User: A phenylalanine at the end of a helix stands out in the site on this target, an ANR family transcriptional regulator from Enterobacter asburiae. The binder is an antibody Fv.

Target: MTAERRGLGKEAEERYIMMATKAAELERSGEYCSAAKAWRHDALFALHQKNEVWAESRAVLCSYRVPVERGSST

Starting design: VH: EVQLVESGGGLVQPGGSLRLSCEASEITLGYYVMNWVRQAPGKGLEWVSIIVVGGRTNYADSVKGRFTISRDNSKNTMYLQMNSLRAEDTAVYYCARTSPENGSTFWGQGTLVTVSS VL: QSVLTQPPSVSAAPGQKVTISCSGSSSSIADSDISWYQQLPGTAPKLLIYDNDERPSGIPDRFSGSKSGTSATLGITGLQTGDEADYYCGTLDYILVRLVFGGGTKLTVL

Predicted complex (target, then binder):
């Protein structure tokens, strides 16, 4: 085992932050369908449970904001 | 070089059990989304099970209730416990790592499971 | 549906070009990052294209990928007999939490 292997935890955390930043940008720009999918993707790669729960919560909120007229027939 | 090495395949009778292992090198397995994918002789790729970074799991309907995916981060190893095996479970089983940023899957070389009377 | 559809086979002569399609619903293709895998006879699948159009190190540029709407395409130019293999498209479905693969395309080089 080398010291470089201990740095893989930082790589996973940096990857999650980059993904979460992209999802947040989509949400801020009003792209709620895409943002919801990005947050659900982020949850799959969250190392920490707090981040997993947060990402899933953002996905639910974004899904609620998707415009109704996008194909609803009821 | 990143390597995924599967083991634990073999010949087993219907109704039997096997445990497959996938040992990773050059990566910390618990920081990736990991999958089992199988391929029956002469057939296409069939997804079997997934374990995400946070530990949540999912299974194909054909194996649900019979197979259990798990991992032991202290051994850098993923497992597939296969119970109540059936002839249709006969396949090469691949360990597969899925990257978050590109959706790509890196594959091991596979381990053969044969379920036969 | 988490179904990706590929033609069962394609063929072309050495030196020619071939394309292999991967199609699904617009939600399964348009919002997904598609990867392509080459499986040579008797071997494990190998990553050929990721992120729709990116090549990993060691994959020659005669392999290319693209995605448009409901379809992804693998292009292979300058066909060689060593390219004879099965080719799969695939993606990670973030909603269903699973991998999805096409049925595979057998490439024959005549």
């Amino acid at each position: 085992m080398t010291a470089e292997r201990r740095g893989l935890g930082k790589e996973a955390e940096e990857r999650y932050i980059m993904m979460a930043t992209k999802a947040a940008e989509l949400e801020r720009s009003g792209e709620y369908c895409s943002a919801a999918k990005a947050w659900r993707h982020d949850a799959l790669f969250a190392l920490h449970q707090k981040n997993e729960v947060w990402a899933e919560s953002r996905a639910v909120l974004c899904s609620y904001r998707v415009p109704v007229e996008r194909g609803s027939s009821t | 070089e990143v390597q995924l090495v599967e083991s634990g395949g073999g010949l087993v009778q219907p109704g039997g059990s096997l445990r497959l292992s996938c040992e990773a090198s050059e990566i910390t397995l618990g920081y990736y989304v990991m999958n089992w994918v199988r391929q029956a002789p002469g057939k296409g790729l069939e997804w079997v099970s997934i374990i995400v970074v946070g530990g949540r799991t999912n299974y194909a309907d054909s194996v649900k209730g019979r197979f259990t995916i798990s991992r032991d981060n202290s051994k850098n190893t993923m497992y597939l416990q296969m119970n109540s095996l059936r002839a249709e479970d006969t396949a090469v089983y691949y360990c597969a790592r899925t990257s978050p940023e590109n959706g790509s899957t890196f594959w091991g070389q596979g381990t053969l499971v044969t379920v036969s009377s | 549906q988490s179904v990706l559809t590929q033609p069962p086979s394609v063929s072309a002569a050495p030196g020619q070009k071939v394309t292999i399609s991967c199609s699904g619903s617009s939600s399964s293709i348009a919002d997904s990052d598609i990867s392509w895998y080459q499986q040579l006879p008797g071997t494990a699948p190998k990553l050929l294209i990721y992120d729709n159009d990116e090549r990993p190190s060691g994959i020659p540029d005669r392999f290319s990928g693209s995605k448009s709407g409901t379809s992804a395409t693998l292009g292979i130019t300058g066909l060689q007999t060593g390219d004879e293999a099965d080719y799969y498209c695939g993606t990670l479905d973030y909603i269903l939490v699973r991998l999805v693969f096409g049925g595979g395309t057998k490439l024959t080089v005549l």

How should I read the substitutions?

Reply: All structures and outcomes here are computed, not measured. Each step is compared with the best design so far. H: and L: mark the antibody's heavy and light chains, each numbered sequentially; unprefixed residues are the target's.

User: In CDR-H1, H:Tyr31 lies against Leu8, Gly9, Ala12 and Leu47. What does H:p.Tyr31Arg do?

Reply: It is predicted to impair binding. No reliable pose emerges, but a charged side chain probably suits this nonpolar patch poorly.

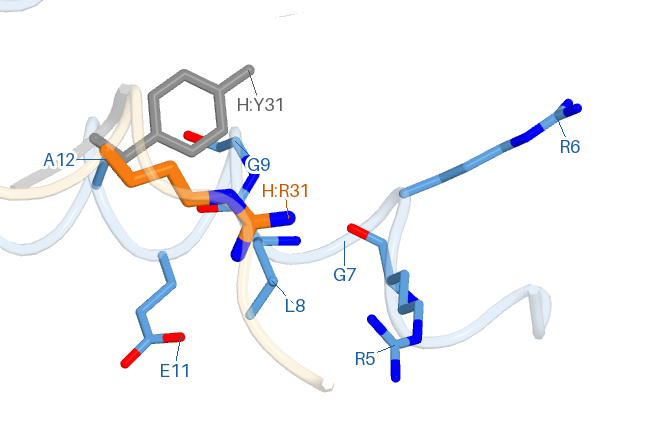
H:p.Tyr31Arg overlaid on the earlier pose near Leu8, Gly9 and Ala12, with the old side chain gray, the new orange and target residues blue. These views use one predicted model apiece and draw its polar contacts as dashes; the text follows the consensus of the predictions, so the two can differ.

User: H:Glu101 in CDR-H3 forms a salt bridge with Arg15. What about H:p.Glu101Asp?

Reply: The rank hardly moves. The shorter acid loses the bridge and only grazes His41, while the L:Asp31 backbone gains a hydrogen bond to Lys37. The bridge seems dispensable.

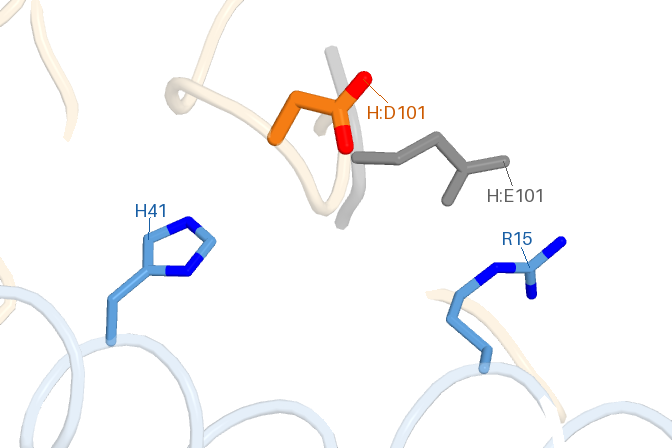
H:p.Glu101Asp with Arg15 and His41.

User: And H:p.Ile27Asn, at a CDR-H1 position with no steady target contact?

Reply: Predicted binding is essentially unchanged. Asparagine makes no lasting contact either, so polarity here probably matters little.

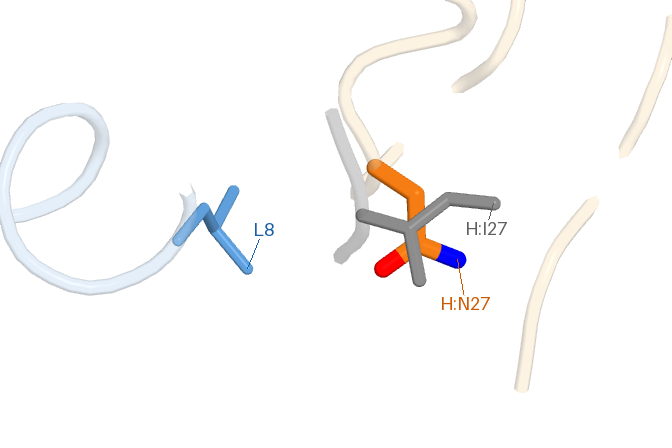
H:p.Ile27Asn with Leu8.

User: L:Leu92 in CDR-L3 rests on Phe45. How does L:p.Leu92Gly fare?

Reply: It ranks about level. The contact disappears, perhaps tolerated because the heavy chain also covers Phe45.

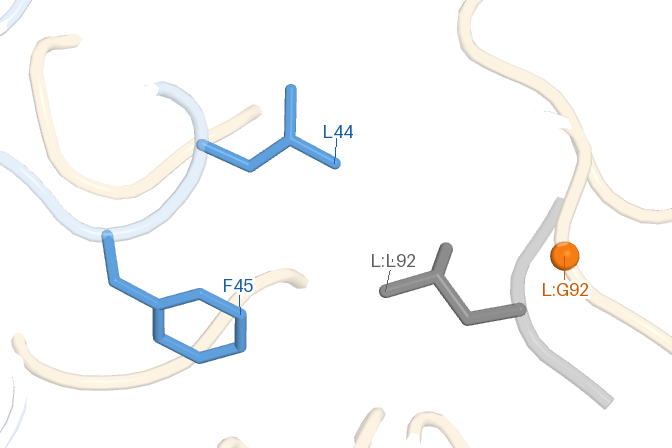
L:p.Leu92Gly with Leu44 and Phe45.

User: H:Arg56 in CDR-H2 makes a salt bridge with Glu56. What follows from H:p.Arg56Trp?

Reply: This is expected to be a much weaker binder. Its pose is too uncertain to interpret, though a bulky neutral ring cannot supply that charge pairing.

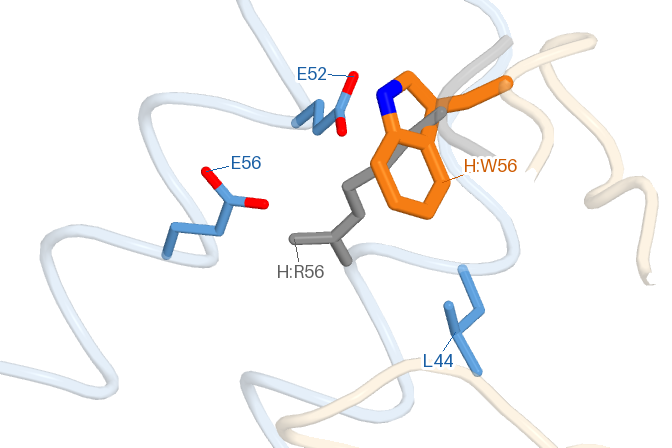
H:p.Arg56Trp with Leu44, Glu52 and Glu56.

User: H:Glu26 in CDR-H1 has no stable contact with the target. Does H:p.Glu26Lys matter?

Reply: The charge reversal leaves the ranking much as it is. H:Tyr31 loses its packing against Gly9, but the lysine stays clear of the target, probably too distant for its charge to count.

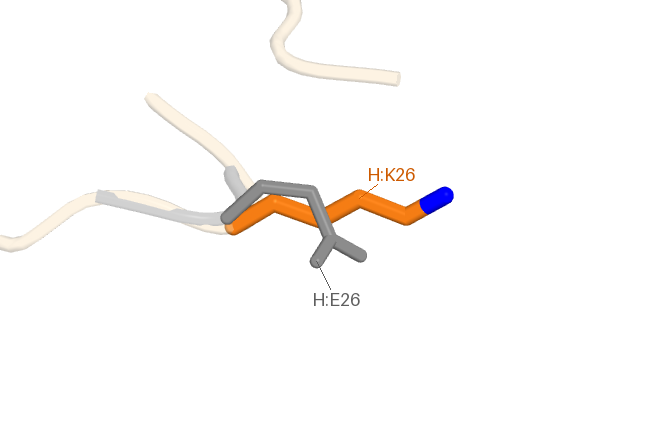
H:p.Glu26Lys with the old binder overlaid on the new pose and no target residue close enough to draw.

User: L:Tyr94 in CDR-L3 leans on His41 and Leu44. What happens with L:p.Tyr94Ser?

Reply: The variant is predicted to bind far more tightly and becomes the best design so far. Serine sits against Arg40 instead. The large ring may fit awkwardly against this helix despite its contacts.

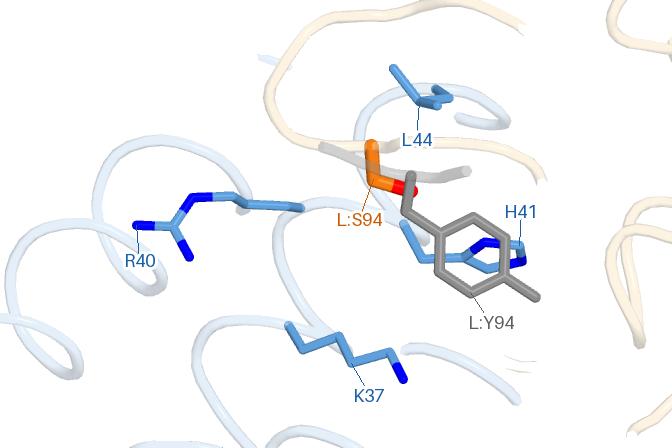
L:p.Tyr94Ser with Lys37, Arg40, His41 and Leu44.

User: H:Gly54 in CDR-H2 shares a backbone hydrogen bond with Ala46. And H:p.Gly54Val?

Reply: It ranks higher and is carried forward. Valine trades that bond for packing against Leu47 and His48. Elsewhere, the H:Asn73 backbone gains a hydrogen bond to Arg5, and H:Tyr31 loses one to the Gly9 backbone. A compact side chain may fill space or steady the CDR.

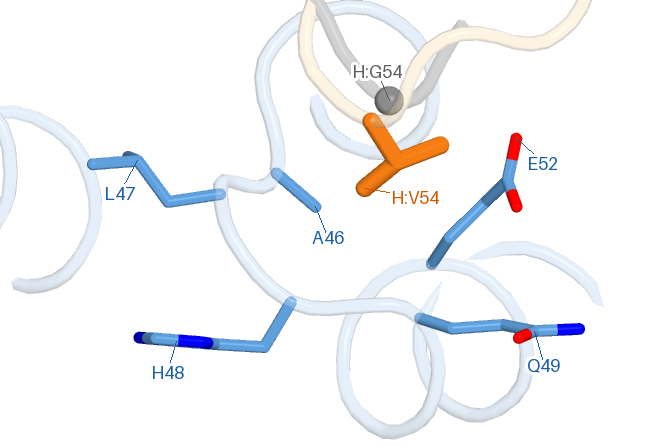
H:p.Gly54Val with Ala46, Leu47 and His48.

User: With H:Val54 against Leu47 and His48, what does H:p.Val54Phe do?

Reply: The prediction is that it binds more weakly, so valine stays. The ring touches His48 and Gln49 but leaves Leu47, suggesting it is too large for the same niche.

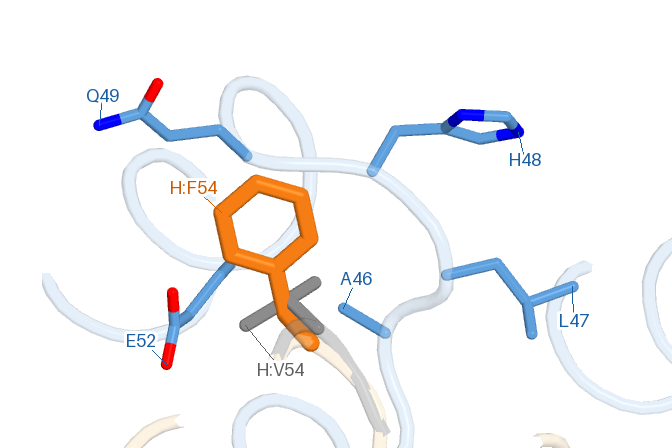
H:p.Val54Phe with Leu47, His48 and Gln49.

User: And H:p.Val54Ala, from that same valine?

Reply: The two rank about equally, and valine is kept. Alanine regains the Ala46 backbone bond but loses valine's packing and the H:Asn73 bond to Arg5. Those contacts alone therefore don't explain the advantage over glycine; reduced loop flexibility might.

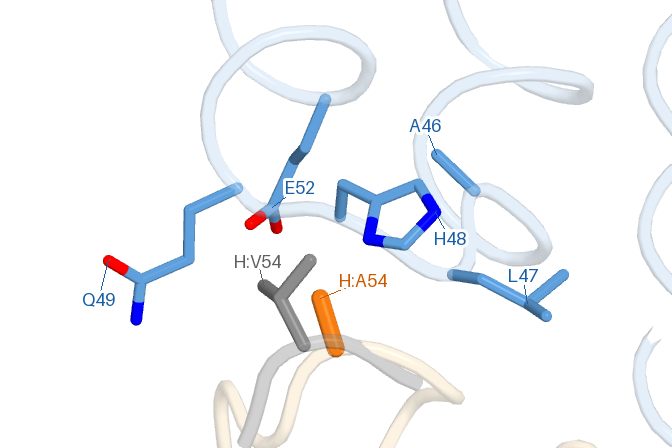
H:p.Val54Ala with Ala46, Leu47 and His48.

User: Next door, H:Val53 bonds backbone to backbone with Leu44 and nestles against Phe45, Ala46 and Leu47. What about H:p.Val53Ala?

Reply: That is predicted to impair binding. The backbone bond and Phe45 contact survive, but the Ala46 and Leu47 contacts go, as does the H:Asn73 bond. Alanine probably underfills this hydrophobic spot.

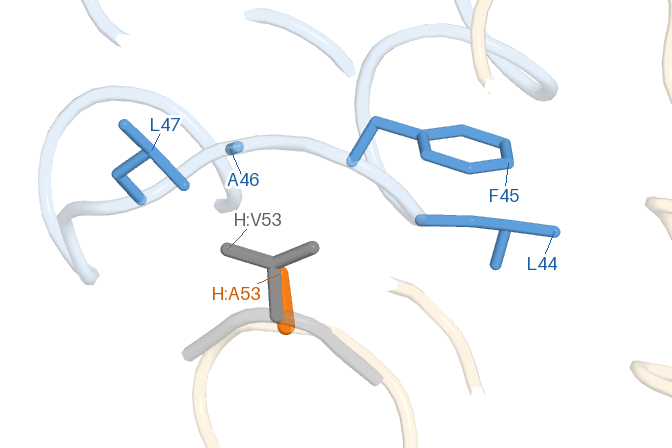
H:p.Val53Ala with Leu44, Phe45, Ala46 and Leu47.

User: H:Tyr31 now covers Leu8, Gly9, Ala12 and Leu47, and its backbone hydrogen-bonds to Arg15. How does H:p.Tyr31Lys compare?

Reply: It ranks far lower. Lysine retains only Leu47; H:Val54 picks up Glu52, and the H:Asn73 bond is lost. Like arginine, it likely substitutes poorly for a broad, neutral ring on a nonpolar surface near Arg15.

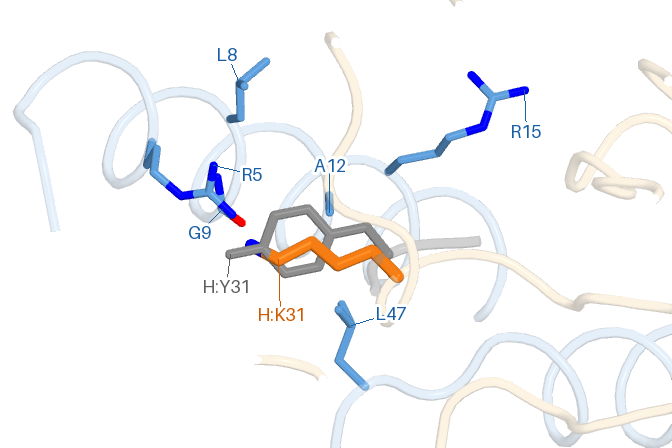
H:p.Tyr31Lys with Leu8, Gly9, Ala12, Arg15 and Leu47.

User: L:Ser94 touches Arg40. What comes of L:p.Ser94Ile?

Reply: No clear change in binding is predicted, and serine stays. Isoleucine reaches Lys37, Arg40 and His41, so more contacts need not bring an advantage.

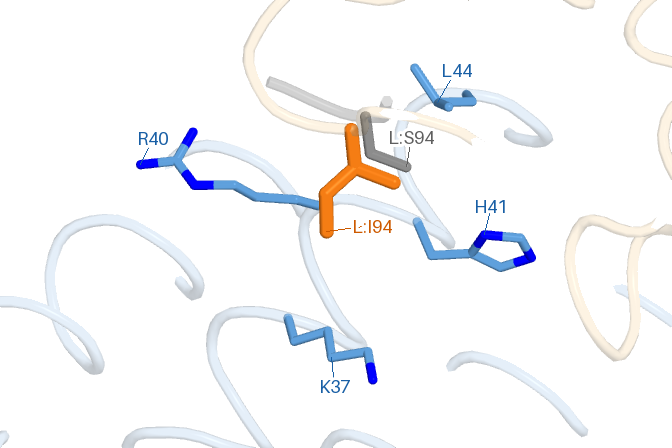
L:p.Ser94Ile with Lys37, Arg40 and His41.

User: H:Thr28 in CDR-H1 just brushes Arg5 and Leu8. And H:p.Thr28Lys?

Reply: The design holds roughly the same rank. Lysine skims Met1 and Leu8, and the H:Asn73 bond drops out. This position appears peripheral.

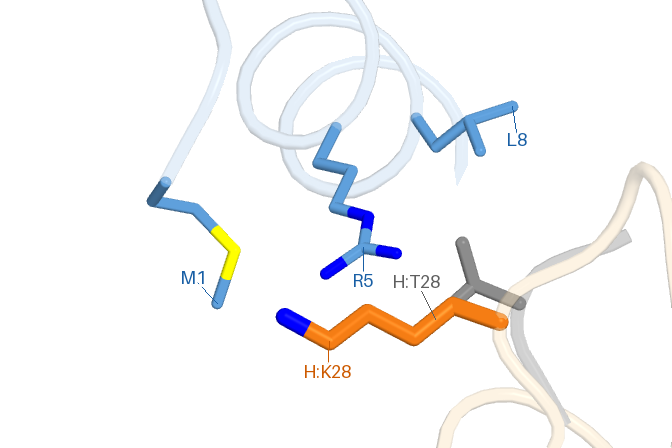
H:p.Thr28Lys with Met1, Arg5 and Leu8.

User: Back at L:Ser94, against Arg40, what does L:p.Ser94Leu do?

Reply: It is expected to be a stronger binder and becomes the best design so far. Leucine contacts Lys37, Arg40 and His41, while H:Thr98 gains Phe45 and L:Leu92 loosens from Leu44. Isoleucine reaches the same three residues, so shape may be the difference: leucine branches farther from the backbone and is less bulky than tyrosine.

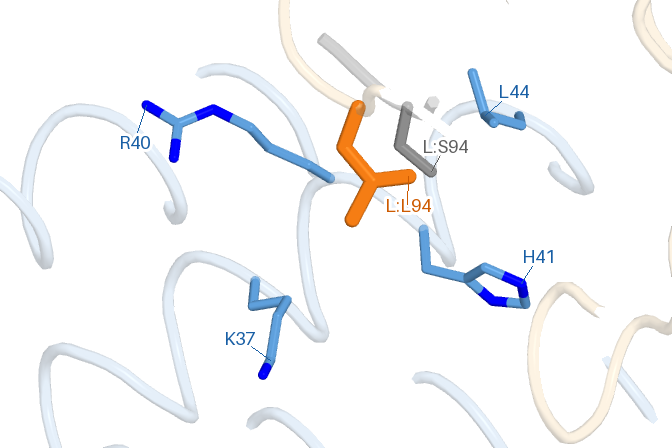
L:p.Ser94Leu with Lys37, Arg40 and His41.

User: H:Arg56 now bridges both Glu52 and Glu56. What about H:p.Arg56Ser?

Reply: The variant is predicted to bind more weakly. Serine scarcely reaches Glu52, and H:Val54 shifts from Leu47 to Gln49. With small and large neutral replacements both ranking lower, the long, positive side chain probably matters.

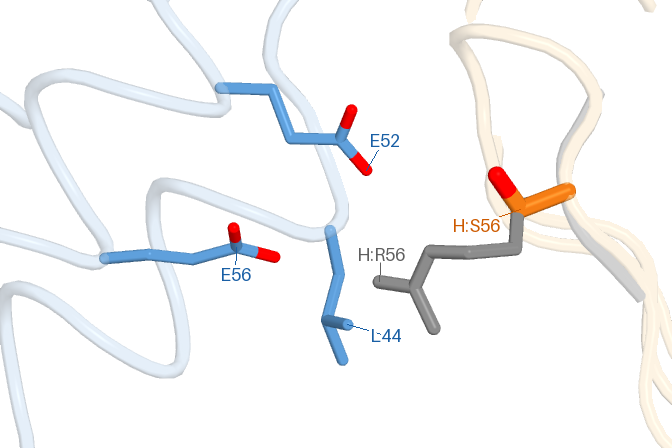
H:p.Arg56Ser with Glu52 and Glu56.

User: L:Leu92 now only grazes His41 and Leu44. How does L:p.Leu92Phe fare?

Reply: It ranks neither clearly higher nor lower. The ring settles on Leu44, but L:Val97 loses Leu44 and H:Thr98 loses Phe45, so the changes may cancel.

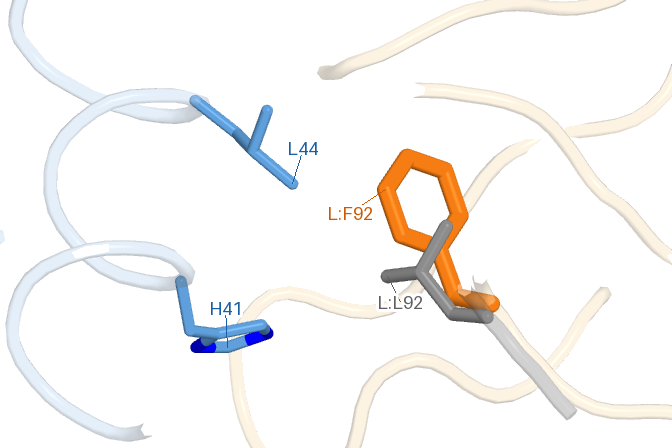
L:p.Leu92Phe with His41 and Leu44.

User: H:Val53 still has its Leu44 backbone bond and its packing with Phe45, Ala46 and Leu47. What does H:p.Val53Phe do?

Reply: It is predicted to impair binding severely. Only the Leu47 contact remains. Although L:Leu92 gains Phe45, H:Tyr31 loses Leu47, H:Val33 loses Leu44 and L:Leu94 loses Lys37. The ring seems to overfill the spot and disturb the wider interface.

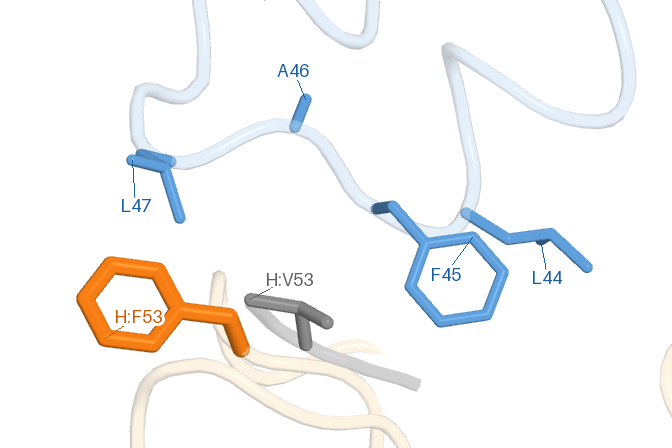
H:p.Val53Phe with Leu44, Phe45, Ala46 and Leu47.

User: Which design is best overall?

Reply: The one carrying H:p.Gly54Val/L:p.Tyr94Leu. It ranks far higher than the start, and its interface is modelled with confidence.

Final design: VH: EVQLVESGGGLVQPGGSLRLSCEASEITLGYYVMNWVRQAPGKGLEWVSIIVVVGRTNYADSVKGRFTISRDNSKNTMYLQMNSLRAEDTAVYYCARTSPENGSTFWGQGTLVTVSS VL: QSVLTQPPSVSAAPGQKVTISCSGSSSSIADSDISWYQQLPGTAPKLLIYDNDERPSGIPDRFSGSKSGTSATLGITGLQTGDEADYYCGTLDLILVRLVFGGGTKLTVL

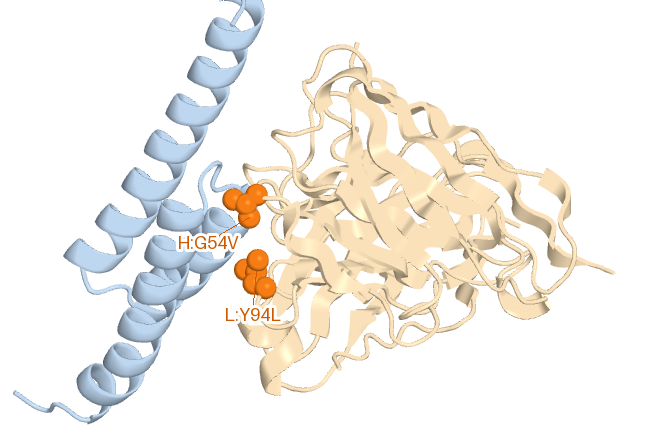
The final complex, with the target pale blue, the binder pale orange and side chains that differ from the start as orange spheres.

User: What does this target want from a binder?

Reply: The predictions favor hydrophobic cover over Leu44, Phe45 and Leu47. H:Val53 is central, with a backbone bond to Leu44 and a size between alanine and phenylalanine. H:Val33, H:Val52, H:Thr98, H:Pro100 and L:Val97 add packing, and L:Asp33 pairs with Lys37, though none of these is varied here.

Around that core, they favor tyrosine at H:31 over Leu8, Gly9 and Ala12, valine or alanine at H:54, arginine at H:56 facing Glu52 and Glu56, and leucine at L:94 along Lys37, Arg40 and His41. Positions H:26, H:27, H:28, H:101 and L:92 tolerate the substitutions tried. The predictions argue against positive charge at H:31, neutral replacements at H:56, and aromatic rings at H:53, H:54 or L:94.